# A minibinder against imidazole glycerol phosphate synthase subunit HisH

The target is the bacterial imidazole glycerol phosphate synthase subunit HisH.

Target sequence: MITIVDYGGGNLTSVARAVSFLGFTPCITGDADEIRTADRIIFPGVGAAGAAMTAMEQGGIDLAMKEAFNAGVPMLGICVGCQIIMDQSQENDAVCLGLIPGEVRAFPQRMPSPEGGRLKVPHMGWNGLTVIRDHPLLQGVKKDDEFYFVHSYFPVPKDEGAVFGTTDYGVSFTSALGMDNLFATQFHLEKSGEPGLLILKNFCVWKPC

Starting binder sequence: GISKVELLLELAREYVDEDEDKAYAFALLAHAEAKGEKVKDYDFLDPETREEALRIFEEEYEKRQ

Predicted starting complex, target first:
Amino acid sequence: MITIVDYGGGNLTSVARAVSFLGFTPCITGDADEIRTADRIIFPGVGAAGAAMTAMEQGGIDLAMKEAFNAGVPMLGICVGCQIIMDQSQENDAVCLGLIPGEVRAFPQRMPSPEGGRLKVPHMGWNGLTVIRDHPLLQGVKKDDEFYFVHSYFPVPKDEGAVFGTTDYGVSFTSALGMDNLFATQFHLEKSGEPGLLILKNFCVWKPC
Amino acid sequence: GISKVELLLELAREYVDEDEDKAYAFALLAHAEAKGEKVKDYDFLDPETREEALRIFEEEYEKRQ
Repeated sequence: MITIVDYGGGNLTSVARAVSFLGFTPCITGDADEIRTADRIIFPGVGAAGAAMTAMEQGGIDLAMKEAFNAGVPMLGICVGCQIIMDQSQENDAVCLGLIPGEVRAFPQRMPSPEGGRLKVPHMGWNGLTVIRDHPLLQGVKKDDEFYFVHSYFPVPKDEGAVFGTTDYGVSFTSALGMDNLFATQFHLEKSGEPGLLILKNFCVWKPC
Repeated sequence: GISKVELLLELAREYVDEDEDKAYAFALLAHAEAKGEKVKDYDFLDPETREEALRIFEEEYEKRQ
């Protein structure tokens, strides 16, 4: 059973459909007790990190997620999920979960496009992934695989050892990161076709440690 | 005139704050068009949303011819 955390954010149905397509049983819940006793957790999300944190705190989900992480439960963050695991975000000066030391930063305002003009924010569309370090979840990802991005902020881990993949969009930014039983991607696994489903499948069978 | 890929990306950005599913549908159509491929069934997008995005695109593209 794959627990999908519902803290009021969108995109839960697409993640659940992807999990079901892969042959696993999804369970969407906003109940902190169910999260604390989960076998493995996916926490998706869209929108602002601060809004996500406010919603989690109102339901005690923030504490349940910290307990699950400390208990060694396999955990996967998607999109906003990869940001809220940092200490804090520049987006509205939000305080986050603090599972991986670091911060969330906005894209620079002036990013030249190779084709002339400026790169637009949010970063939106398909883009690649440079694998920095091997990880079980990235097994089978090809160099020319592309993933769907839609975001204006990105995580900046303090420890380079937490960076597993990067993406280029005006700057090189962390797009896949992790520590121990926790992994997260800035790109939407559930919206990226076969490469996204590959990573999601690898998570569903992942045994950290 | 505007290319199909350029219009689809313009539409994706137009909808990104108002209708994320429709914005994704436009971005997906742009990606498939750029590769010369058809959209695959396992993208998990609601078929009604996909059909509406295509209709909007075709109408807008005809206007810009």

The structures and binding effects described here, however plausible, are computed predictions rather than measurements.

## The helices facing target M124 and W126

Round 1 makes the binder mutations R13Y/H31Y. In helix 1, R13 lies against target K120 and M124 and hydrogen-bonds to the P122 backbone; in helix 2, H31 rests on target W126. Against the starting design, the variant wins on predicted affinity and becomes the current lead.

Y13 keeps the arginine's contacts and adds packing on target P122, while Y31 stays on W126 and hydrogen-bonds to target E146, which loses its salt bridge to binder K35. Removing a positive charge beside K120 may help, as may the new hydrogen bond, but their contributions cannot be separated.

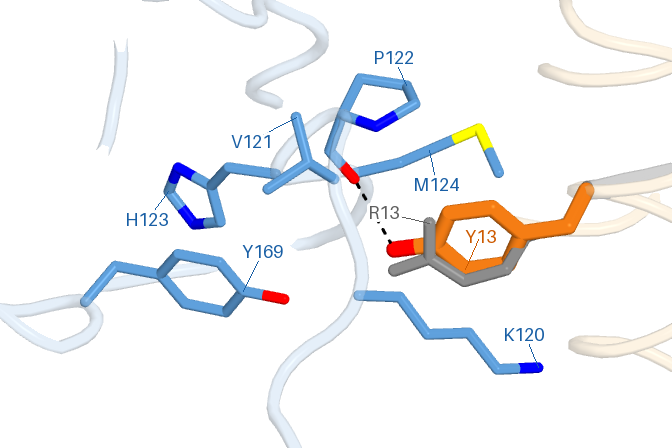
R13Y beside target K120, P122 and M124, with the old side chain gray, the new one orange and target residues blue. The close-ups each come from a single predicted structure, whose polar contacts are dashed; the text counts only contacts that most of the models share.

Round 2 tries A12G/Y24D. Binder A12 touches target M124, and Y24 lies against target Y148 and K191, hydrogen-bonding to the lysine's backbone. The pair is a predicted loss for binding.

G12 hardly reaches M124. D24 forms a hydrogen bond with Y148 and a salt bridge with K191, but gives up the backbone bond. The new polar contacts probably fail to repay the loss of a ring and a methyl group, and glycine may also loosen the helix.

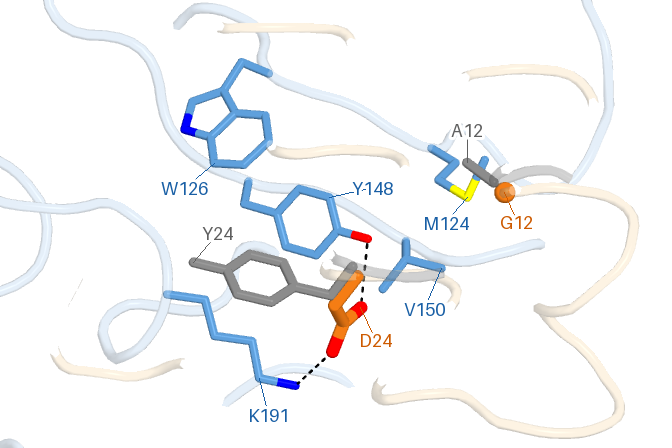
Y24D and A12G with target M124, Y148 and K191.

Round 3 introduces A12S/Y31R, replacing the alanine on target M124 and the tyrosine that engages target W126 and E146. The variant is modelled as a worse binder than the current lead.

S12 only grazes M124, and binder Y13 no longer packs against target P122. R31 stays on W126 and pairs with E146. Serine may be too polar for the methionine, or a flexible arginine may cover the tryptophan less well than a ring does.

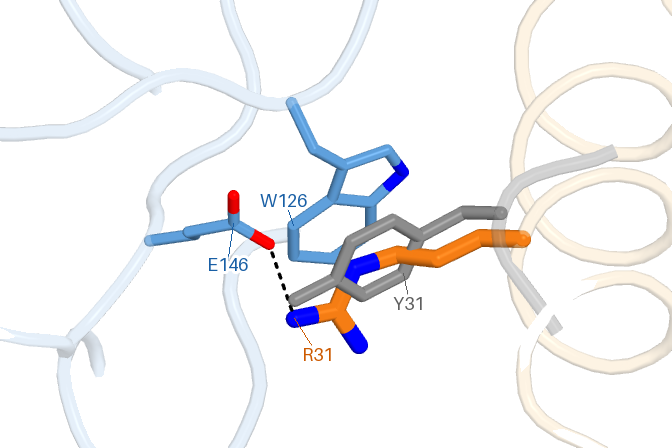
Y31R with target W126 and E146.

Round 4 enlarges two side chains with V16L/A27F. Binder V16 sits on target P122 and M124, while A27 scarcely meets target W126 and Y148. Against the current lead, the variant loses heavily on predicted affinity.

L16 additionally reaches target V150, and F27 presses on target G125, W126 and Y148. However, the binder shifts: its L28 leaves W126 and its Y31 loses the hydrogen bond to E146. The added bulk seems to displace contacts that were already well arranged.

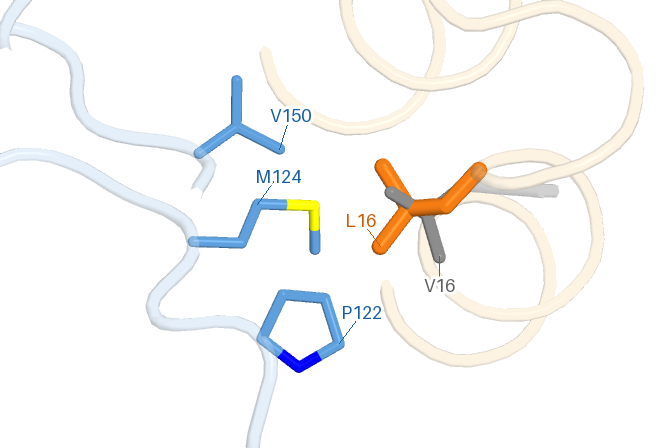
V16L with target P122, M124 and V150.

## The binder's loop and helix 2

Round 5 tests Y31A/F44L. Binder Y31 contacts target W126 and E146, and F44, in the loop, nestles among target R17, A18, F21 and L197. The combination is a large computed loss for binding.

A31 barely reaches W126, and L44 makes a backbone hydrogen bond to R17 without reproducing the phenylalanine's packing. Both sites lose aromatic surface, and either could account for much of the decline.

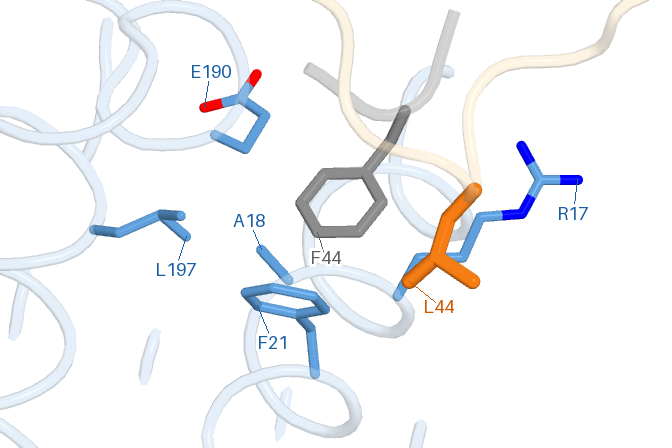
F44L among target R17, A18, F21 and L197.

Round 6 brings D43F/E48A. Binder D43 hydrogen-bonds to the backbone of target G193, while E48, in helix 3, has no lasting contact with the target. The variant is predicted to bind better than the current lead and replaces it.

F43 settles against target W126, S192 and G193, and A48 remains out of contact. Burying a ring here plausibly outweighs the lost hydrogen bond, although an indirect effect of E48A on charge or helix stability is possible.

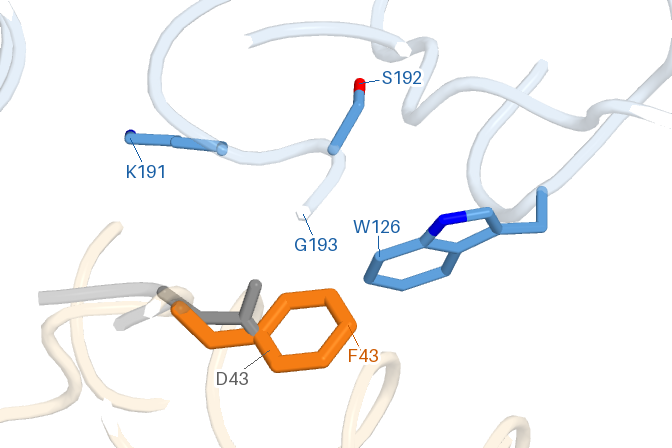
D43F with target W126, S192 and G193.

Round 7 combines Y31R/Y42F. Binder Y31 rests on target W126 and hydrogen-bonds to E146, while Y42 lies over target G193 and E194. Against the current lead, the variant loses on computed affinity.

R31 again forms a salt bridge with E146, but F42 finds no stable contact, and binder F43 slips off target W126 and S192. The loop's weakened packing may be responsible. R31 has also now appeared in two unfavorable pairs, though never alone.

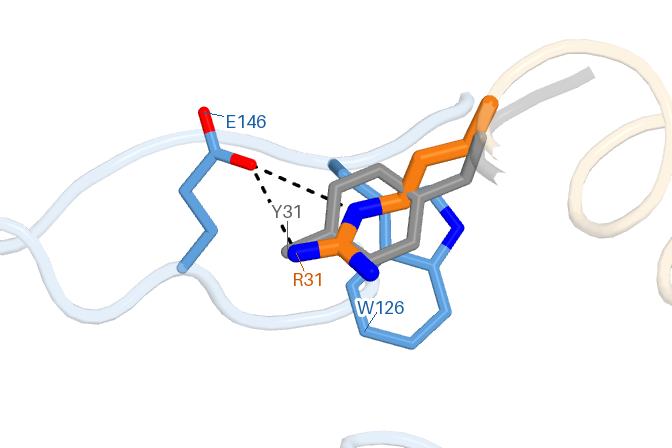
Y31R beside target W126 and E146.

Round 8 makes E20R/Y42T. Binder E20 touches target V46, and Y42 touches target G193 and E194. The pair is a large predicted loss for binding.

The variant cannot be placed reliably on the target, so there are no new contacts to explain the result or to assign it to either mutation.

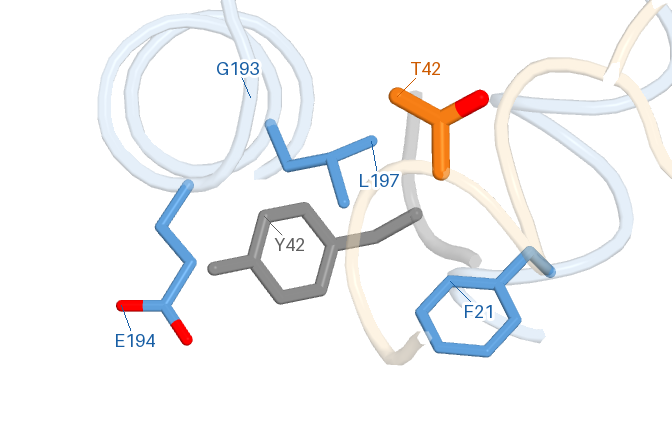
Y42T with target F21, G193, E194 and L197.

## The surface around target Y148 and K191

Round 9 tries Y24F/L28M. Binder Y24 fits against target W126, Y148 and K191 and hydrogen-bonds to the K191 backbone; binder L28 leans on W126. The variant is expected to be a worse binder than the current lead.

M28 still meets W126, whereas F24 retains Y148 and K191 but loses both the tryptophan contact and the hydrogen bond. This suggests a role for the tyrosine hydroxyl, though methionine's flexibility could also cost something.

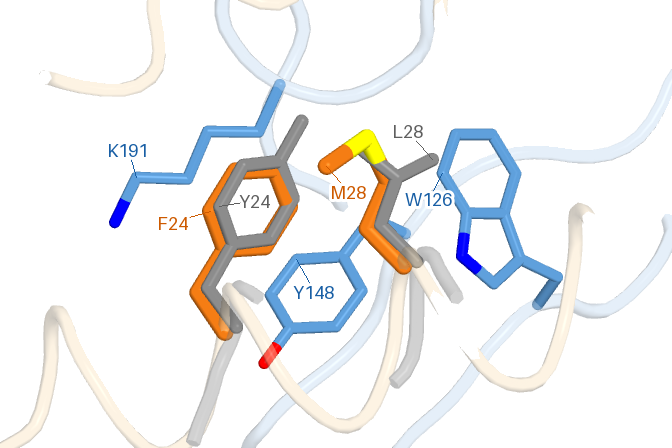
Y24F and L28M with target W126, Y148 and K191.

Round 10 introduces Y24W/A27I, replacing the same tyrosine and the alanine that skims target W126 and Y148. Against the current lead, the variant loses by a wide margin on predicted affinity.

W24 contacts target Y148 and K191 without the backbone bond, and I27 reaches target M124 and Y148. As in round 4, binder L28 leaves W126 and Y31 loses its bond to E146. Both rounds enlarge position 27, which points to crowding there without proving it.

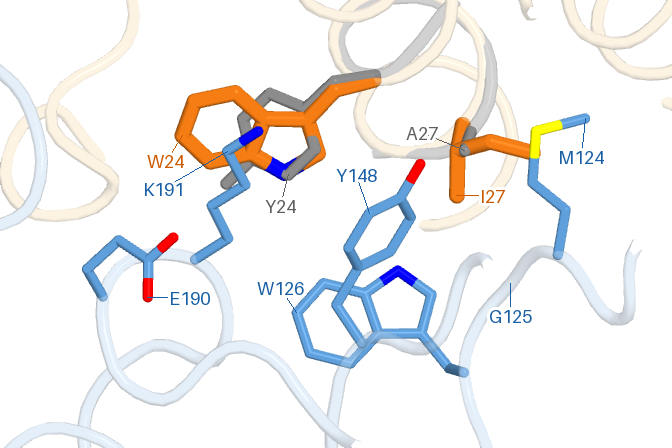
Y24W and A27I with target M124, W126, Y148 and K191.

## From target K120 across to G193

Round 11 restores two starting residues with Y13R/F43D. Binder Y13 covers target K120, P122 and M124, hydrogen-bonding to the backbones of P122 and M124, while F43 meets target W126, S192 and G193. The reversion is a large modelled loss for binding.

R13 keeps the P122 hydrogen bond but loses the one to M124, along with the packing on proline. D43 merely brushes target R17. The result supports the value of the rings as a pair, without showing which matters more.

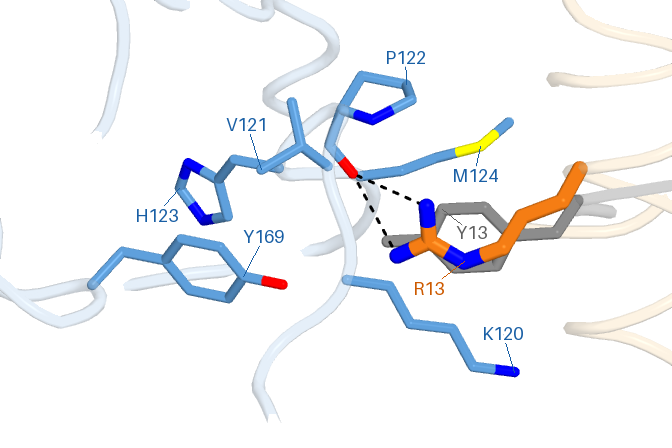
Y13R with target K120, P122 and M124.

Round 12 puts Y13N/F43K at the same binder sites, replacing the rings on target K120, P122 and M124 and on W126, S192 and G193. The variant is predicted to be a far worse binder than the current lead.

N13 makes only glancing contact with P122 and M124, and K43 lies on target F21 instead. Neither polar side chain appears able to replace the flat surface of a ring.

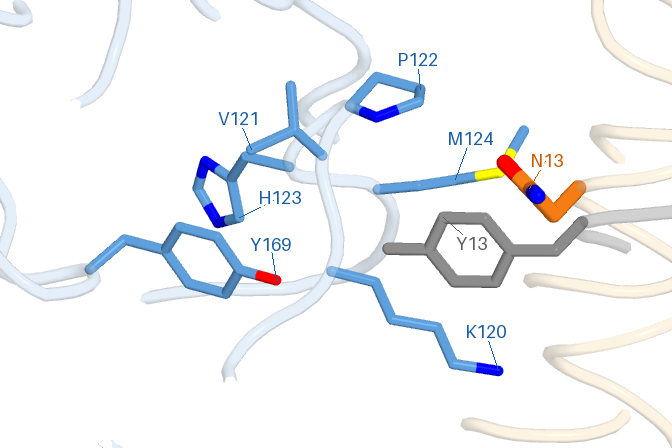
Y13N with target K120, P122 and M124.

Round 13 tests Y42T/L54E. Binder Y42 lies on target G193 and E194, while L54, in helix 3, makes no persistent target contact. Against the current lead, the variant wins on predicted affinity and is carried forward.

T42 keeps G193 and E194 and adds target F21 and L197, while E54 stays out of contact. The compact, branched threonine may fit this surface more closely, though L54E could contribute indirectly. Since round 8 also contained Y42T, E20R becomes the likelier cause of that setback.

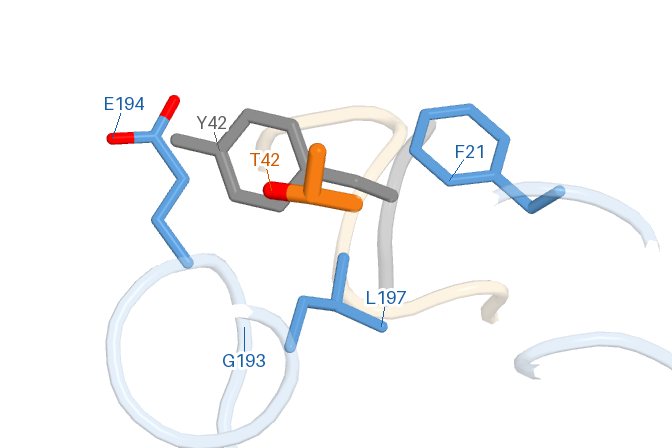
Y42T beside target F21, G193, E194 and L197.

Round 14 makes Y13E/Y31H. Binder Y13 spans target K120, P122 and M124, and Y31 engages target W126 and E146. The pair is a large predicted loss for binding.

E13 forms a salt bridge with K120 but abandons the tyrosine's packing and backbone bonds. H31 retains W126 and the hydrogen bond to E146, so position 13 is the stronger suspect. Charge pairing alone seems a poor substitute for covering this target loop.

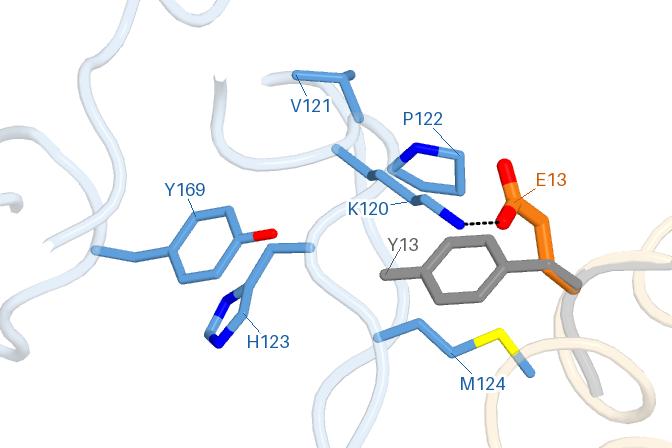
Y13E with target K120, P122 and M124.

Round 15 tries Y24F/Y31I. Both binder tyrosines touch target W126; Y24 also meets target Y148 and bonds to the K191 backbone, while Y31 bonds to target E146. The variant is modelled as a much worse binder than the current lead.

F24 preserves the ring's packing and I31 still touches W126, but both hydrogen bonds disappear, as does the one from binder Y13 to target M124. Hydrophobic contact alone is apparently insufficient here.

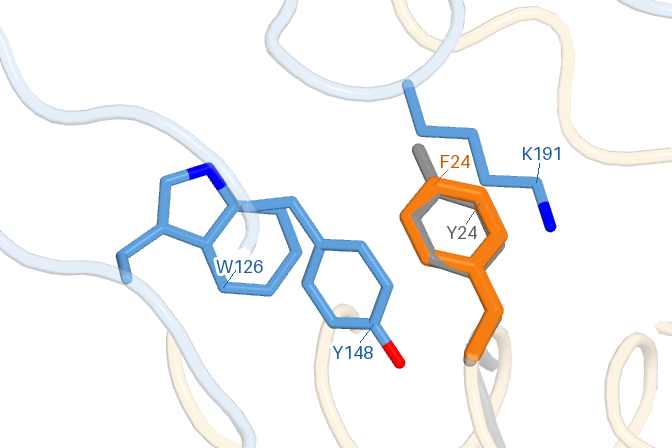
Y24F with target W126, Y148 and K191.

## The interface as a whole

The best design comes from round 13. It carries R13Y/H31Y/Y42T/D43F/E48A/L54E and is predicted to bind far better than the start, with a confidently modelled interface.

Final binder sequence: GISKVELLLELAYEYVDEDEDKAYAFALLAYAEAKGEKVKDTFFLDPATREEAERIFEEEYEKRQ

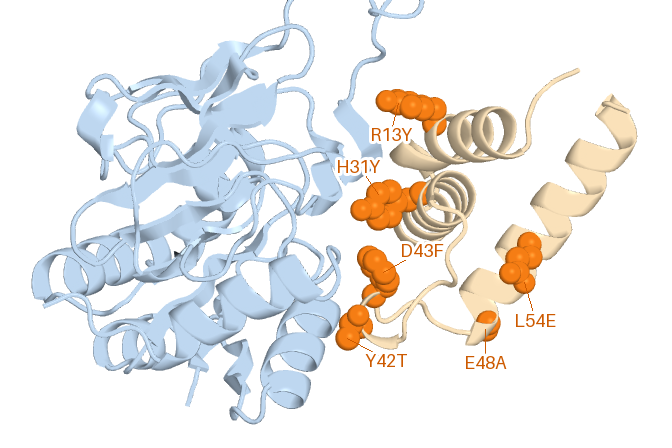
The final complex, with the target pale blue, the binder pale orange and side chains that differ from the start as orange spheres.

Because mutations come in pairs, the preference at each position is an inference. On the binder's helices, the predictions favor tyrosines that combine packing with hydrogen bonding: Y13 on target K120, P122 and M124, Y24 on target W126, Y148 and K191, and Y31 on target W126 and E146. Modest nonpolar side chains at binder positions 12, 16 and 28 complete this face. In the binder's loop, the predictions favor a compact threonine at 42 and phenylalanines at 43, against target W126, S192 and G193, and at 44, against target R17, A18, F21 and L197.

The predictions argue against added bulk at binder positions 16 and 27, glycine or serine at 12 and, tentatively, arginine at 20. They also disfavor trading a well-seated ring for a salt bridge, whether to target K120, E146 or K191.